# Nanobody variants against a BON domain-containing protein from Rhodobacterales

Target sequence: MPRNVWHRLREAEAVTVTRRLPVQFDLEARTEVATTGPVSLTRVAHQVRQDMWRGLQGVRGFSPAVRVELRTGGVCIIAGGRIDGAAPTEATLHRLQRLLESRAHQGRWLRHAALDPSARERGCACT

Starting nanobody, numbered sequentially: QVQLVESGGGLVQPGGSLRLSCAASGFTFSDYTMIWVRQAPGKGPEWIAYIYKNAILYRDDSTKGRFTISRDNAKNTLYLQMTSLKPEDTALYYCARYKRGTNLIDYRGPGTQVTVSS

Every structure and every change in binding described here is a computed prediction, not a measurement.

## 1. T33Q and I56R

With T33Q and I56R in the nanobody, predicted binding deteriorates sharply. In the parent sequence, T33 of CDR1 hydrogen-bonds to target E90 and H94, while I56 of CDR2 pairs backbone to backbone with target E28. The variant cannot be placed reliably on the target, and neither mutation is kept.

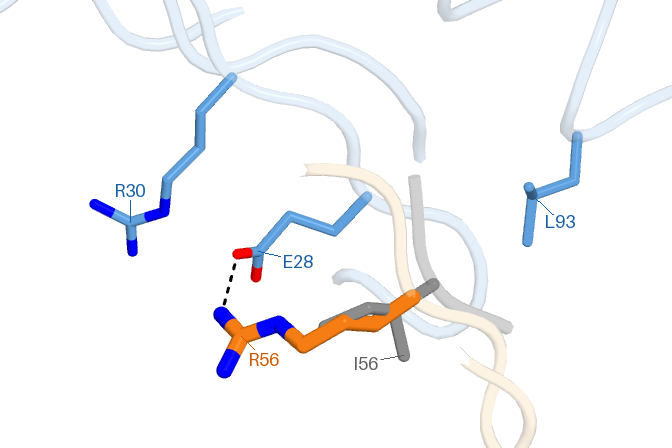
I56R beside target E28, R30 and L93, with the old side chain gray, the new one orange and target residues blue. Throughout, dashed lines are the polar contacts of just the one model drawn; the text follows the consensus of the predictions, so the two can differ.

## 2. K53R and N54A

The computed binding outlook for K53R with N54A is strongly negative. The parent's K53 lies against target Q97 and forms a salt bridge with target E101, while the backbone of N54 hydrogen-bonds to the same glutamine. Arginine keeps the charge and alanine the backbone groups, so these contacts do not explain why the variant lacks a convincing pose. The parent sequence stands.

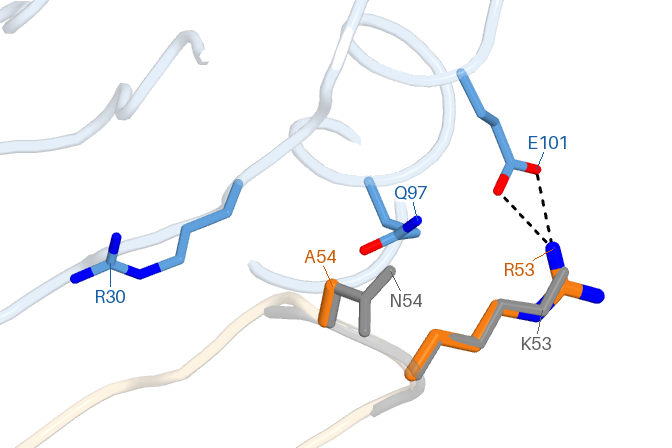
K53R and N54A with target R30, Q97 and E101.

## 3. T33N

The T33N form is predicted to perform far worse than the parent sequence and is dropped. Threonine rests against target E90 as well as bonding to target E90 and H94. Asparagine can also form hydrogen bonds but lacks the methyl group, which suggests that nonpolar surface matters here, although the variant's pose is too uncertain to confirm this.

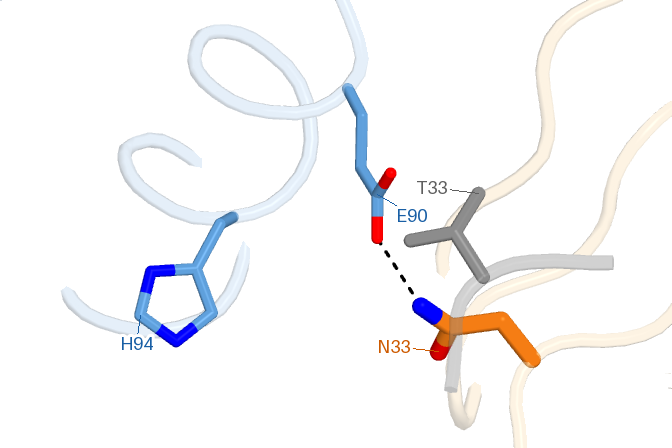
T33N with target E90 and H94.

## 4. I56R and L57I

Modelled binding under I56R and L57I is severely impaired, and both are discarded. Beside the backbone bond from I56 to target E28, the parent's L57 fits against target D26, L27, P88 and L93. Branching nearer the backbone might spoil that fit, but no dependable pose emerges, and the arginine could equally be responsible.

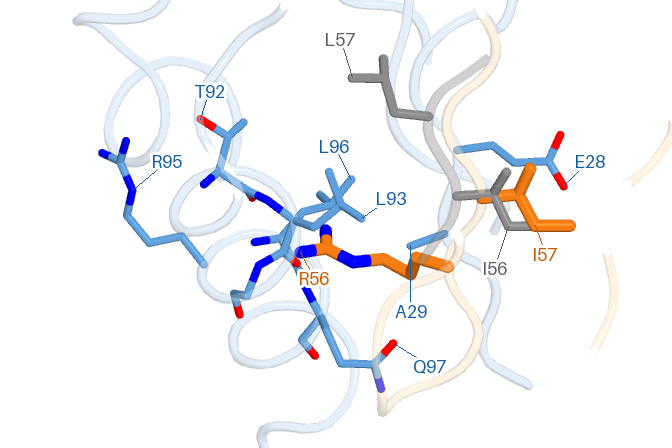
I56R and L57I laid onto the parent's pose, with target residues including E28, A29, L93 and Q97.

## 5. Y50V and Y52I

The variant carrying Y50V and Y52I is predicted to be strongly affinity-lowering. In the parent's CDR2, Y50 hydrogen-bonds to the backbone of target P88 and touches target L93, while Y52 covers L93, H94 and Q97 on the target helix. Smaller aliphatic side chains may not span this surface, though their placement is unresolved. Both tyrosines stay.

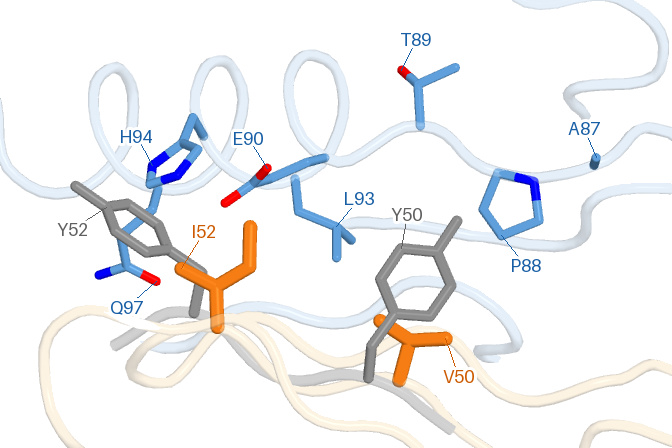
Y50V and Y52I with target residues including P88, L93, H94 and Q97.

## 6. Y98K and N103W

The takeaway for Y98K with N103W is that predicted binding deteriorates. In CDR3, K98 keeps the tyrosine's contact with target E90 and adds a salt bridge, while W103 extends the asparagine's packing from target T89 to P88 and E90. Elsewhere, the nanobody loses T33's packing against target E90, K53's salt bridge and N54's bond to target Q97. These losses may outweigh the local gains, and the pair is set aside.

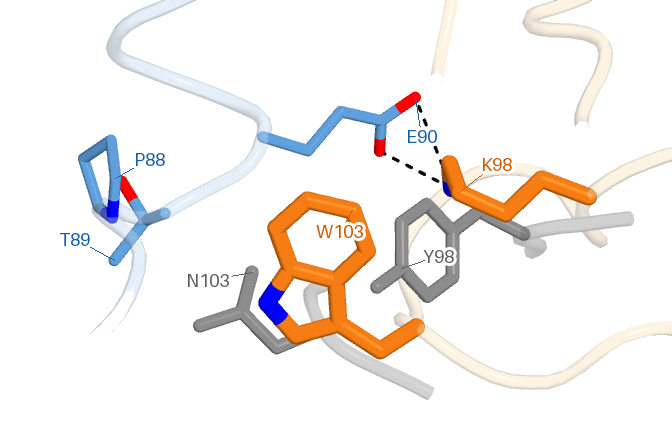
Y98K and N103W with target P88, T89 and E90.

## 7. Y50F and N103D

For Y50F with N103D, the computed binding outlook is positive. Lacking the hydroxyl, F50 gives up the hydrogen bond to target P88 and only grazes target L93. D103 loses the asparagine's contact with target T89 and brings a negative charge near target E90. Nanobody K64 gains packing against target D26, but the contacts do not readily explain the improvement. Both mutations enter the parent sequence.

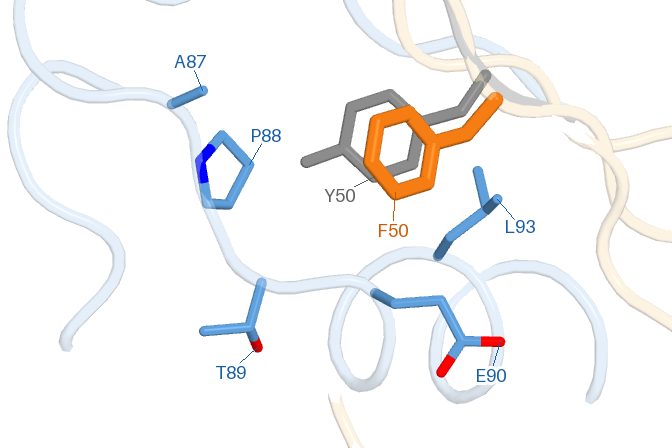
Y50F with target A87, P88, T89, E90 and L93.

## 8. Y52H and N54W

The form bearing Y52H and N54W is expected to perform far worse than the parent sequence. H52 touches target H94 but no longer L93 or Q97. W54 leans on target R30, replacing the asparagine's backbone hydrogen bonds to target R30 and Q97. Both positions thus let go of Q97 on the target helix, a plausible cause of the decline, and neither mutation is retained.

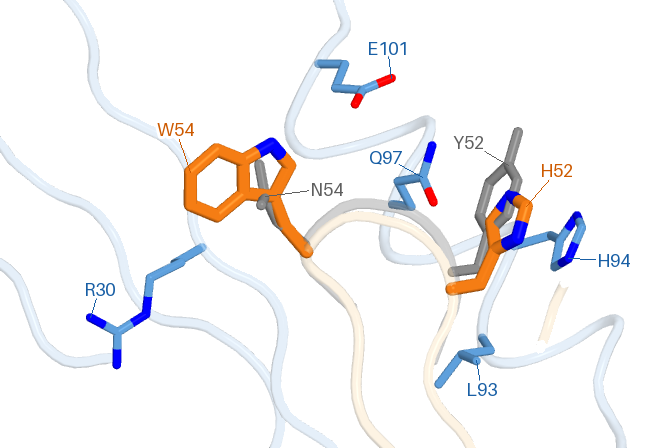
Y52H and N54W with target R30, L93, H94, Q97 and E101.

## 9. Y98L

Predicted binding under Y98L is improved. Leucine sits against target E90 as tyrosine does, and nanobody D103 gains a hydrogen bond to that residue's backbone. The smaller side chain may let CDR3 settle more comfortably against the start of the target helix. Y98L is carried forward.

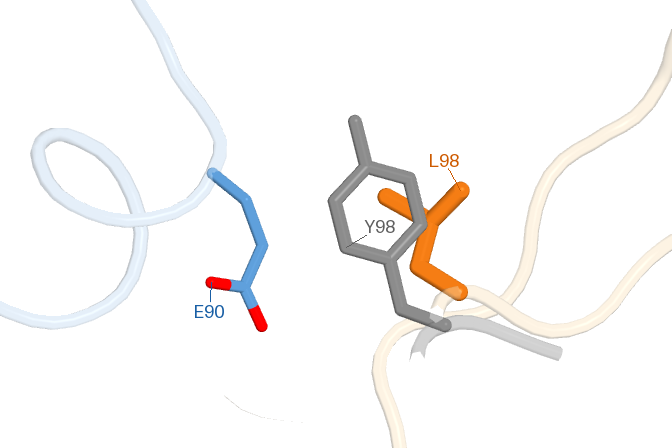
Y98L with target E90.

## 10. T33L and Y58H

The variant with T33L and Y58H is computed to be affinity-enhancing. L33 gives up threonine's hydrogen bonds but keeps contact with target E90 and reaches target L93, while H58 preserves the backbone pairing with target D26. Nanobody F50 and L57 gain contact with target T89, although some packing against target A29, A87 and P88 is lost. Leucine meeting leucine is a plausible hydrophobic benefit, but neither mutation is tested alone. Both join the parent sequence.

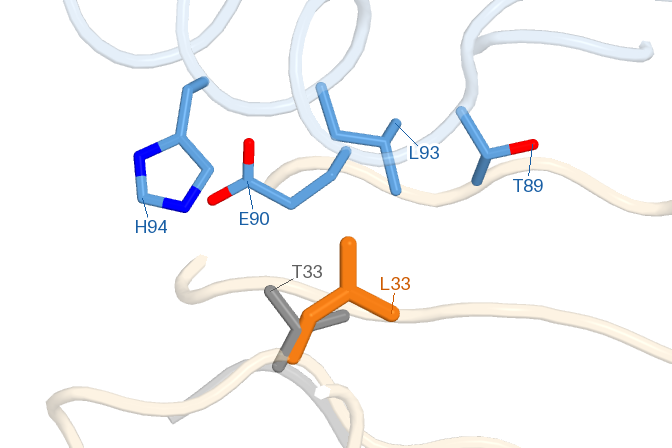
T33L with target T89, E90, L93 and H94.

## 11. L33K and I56E

With L33K and I56E, modelled binding deteriorates greatly, and the parent sequence stands. Lysine puts a charge where leucine meets target E90 and L93, and glutamate occupies a position whose backbone pairs with target E28. Charge burial or repulsion between the acids could be at fault, but there is no trustworthy pose to check.

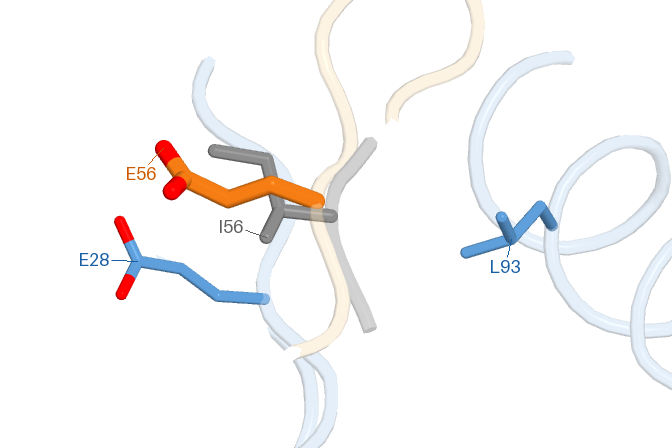
I56E laid onto the parent's pose, with target E28 and L93.

## 12. I51P and A55V

The predicted binding outlook for I51P with A55V is strongly negative. The parent's I51 only brushes target L93, whereas A55 nestles against it and bonds through its backbone to target Q97. Proline may distort the CDR2 backbone, or valine may crowd the alanine's site. The variant has no well-defined binding mode and is not kept.

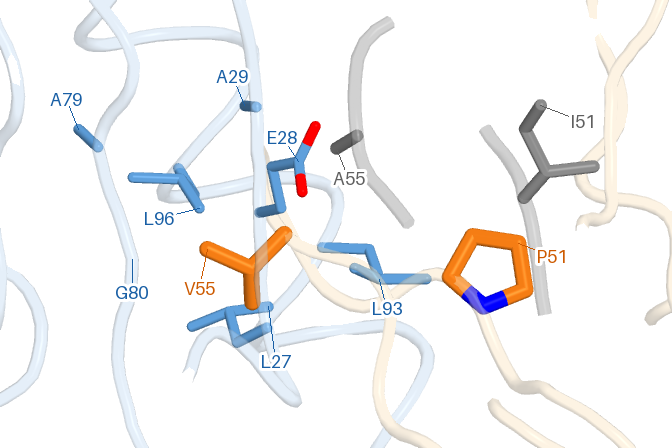
I51P and A55V laid onto the parent's pose, with target residues including L27, A29, L93 and L96.

## 13. L98N and R100L

The form with L98N and R100L is predicted to perform on a par with the parent sequence, which is retained. Position 98 goes from packing against target E90 to skimming it, and position 100 makes only marginal contact with it before and after. Neither side chain appears to bear much of the interface.

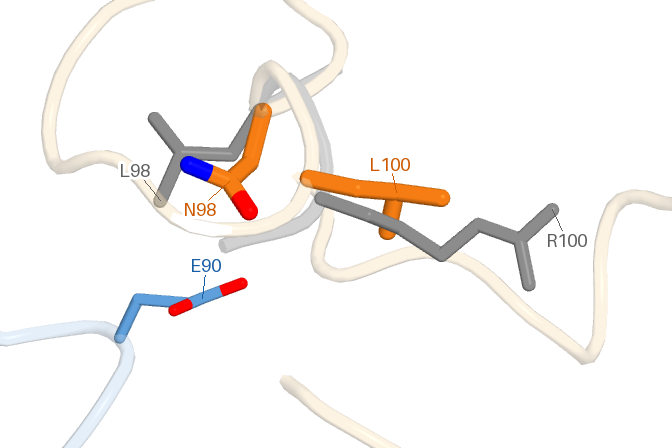
L98N and R100L with target E90.

## 14. A55M and D103N

Computed binding under A55M and D103N is badly impaired. M55 spreads beyond target L93 to pack against A29, L96 and Q97, but loses alanine's backbone hydrogen bond. N103 bonds to the target backbone at A87, whereas the parent's aspartate bonds at T89 and E90. Nanobody L33 and F50 also lose their packing on the helix. Added bulk or lost charge may shift the interface, and both mutations are dropped.

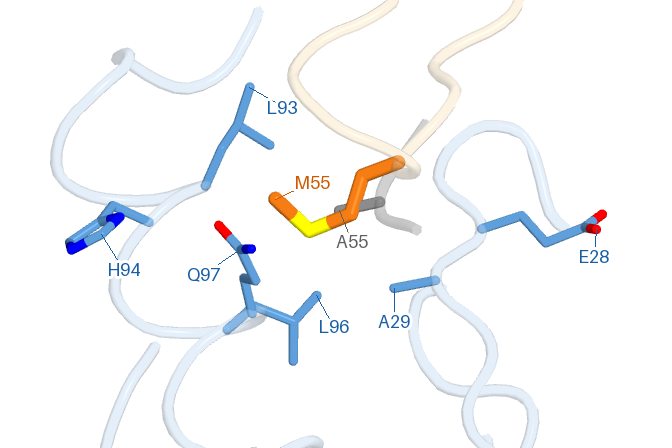
A55M with target residues including A29, L93, L96 and Q97.

## 15. Y52L and R100H

The variant combining Y52L and R100H is modelled as affinity-lowering and is not adopted. H100, like the arginine, scarcely meets target E90. L52 holds target L93 and H94 but no longer reaches Q97. Nanobody N54 and A55 lose their bonds to that glutamine, and K53 loses its salt bridge, suggesting that tyrosine helps position the neighboring loop.

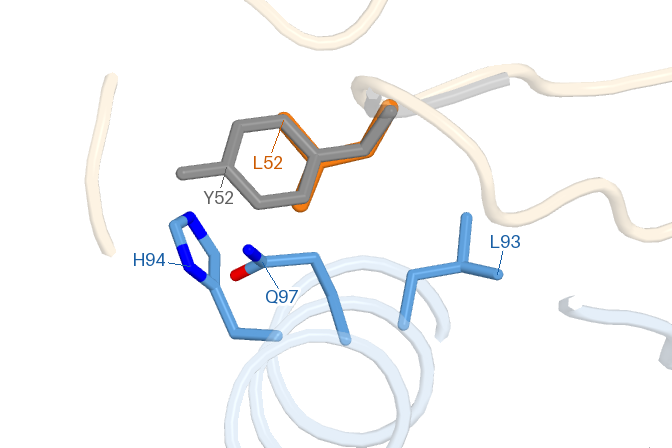
Y52L with target L93, H94 and Q97.

## 16. K53L and D103R

The takeaway for K53L with D103R is a large fall in predicted binding. L53 still touches target Q97 but cannot form the salt bridge with target E101. R103 contacts target A87 in place of P88, T89 and E90, and nanobody Y52 and N54 lose hold of target Q97. The start of a helix generally favors negative charge, so arginine may suit position 103 poorly, though its effect is not isolated. Neither mutation is kept.

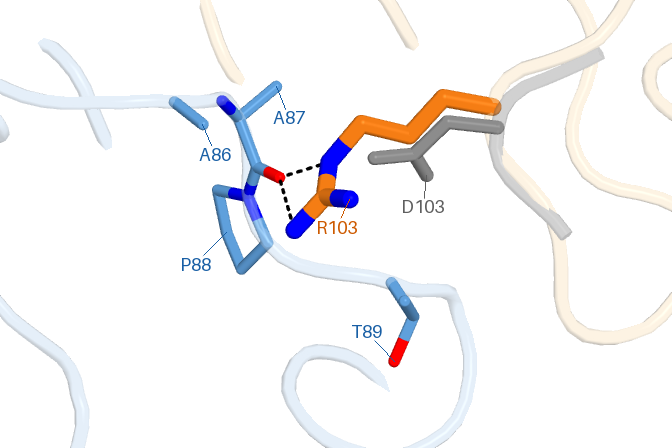
D103R with the parent laid onto the variant's pose, beside target A86, A87, P88 and T89.

## 17. Y52V

For Y52V, the modelled binding outlook is strongly negative. Valine retains contact with target L93 and H94 but falls short of Q97, and the backbone bonds from nanobody N54 and A55 to that glutamine disappear. New contacts with target A29, R30 and P88 apparently do not compensate. This single mutation supports the inference that tyrosine's reach holds CDR2 against the helix, and Y52 stays.

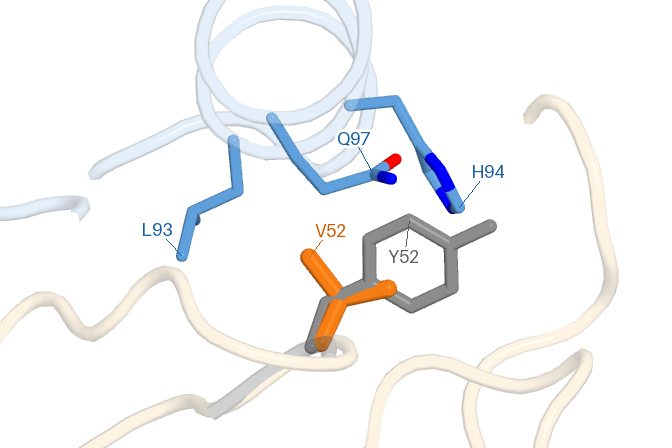
Y52V with target L93, H94 and Q97.

## What the target asks of a binder

The best design is variant 10, which carries T33L, Y50F, Y58H, Y98L and N103D. It has a confidently modelled interface and is predicted to bind far better than the starting nanobody.

Final sequence: QVQLVESGGGLVQPGGSLRLSCAASGFTFSDYLMIWVRQAPGKGPEWIAFIYKNAILHRDDSTKGRFTISRDNAKNTLYLQMTSLKPEDTALYYCARLKRGTDLIDYRGPGTQVTVSS

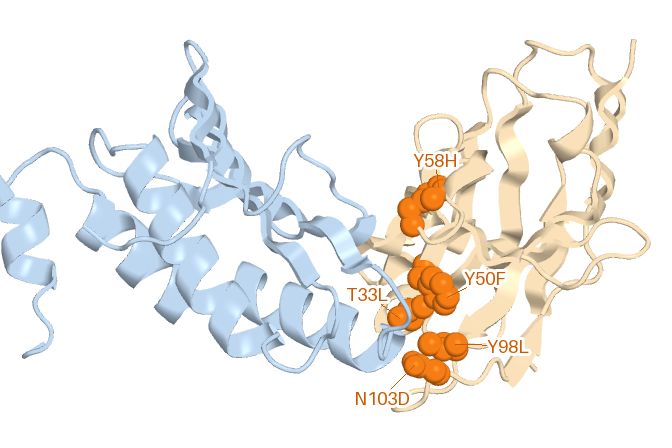
The whole final complex, with the target pale blue, the nanobody pale orange and side chains that differ from the start as orange spheres.

The predictions favor a binder whose CDR2 grips both a helix and a strand of the target. On the helix, the clearest preference is for tyrosine at binder position 52, spanning target L93, H94 and Q97. Beside it, binder K53 pairs with target E101, and N54 and a small A55 offer their backbones to target Q97. On the strand, binder I56 and H58 make backbone bonds to target E28 and D26, with L57 packed between strand and helix and framework K64 countering the charge of target D26.

Around this core, the predictions favor leucine over tyrosine at binder position 98. On the evidence of paired mutations, they also favor leucine at 33, phenylalanine at 50 and aspartate at 103, where it bonds to the start of the target helix. Position 100 appears tolerant.

They most directly disfavor asparagine at binder position 33 and valine at 52. Charge at 56, extra bulk at 55, proline at 51 and replacement of K53, N54 or D103 also accompany large predicted losses, though always alongside a second mutation. Above all, they disfavor gaining local contacts at the expense of CDR2's hold on target Q97.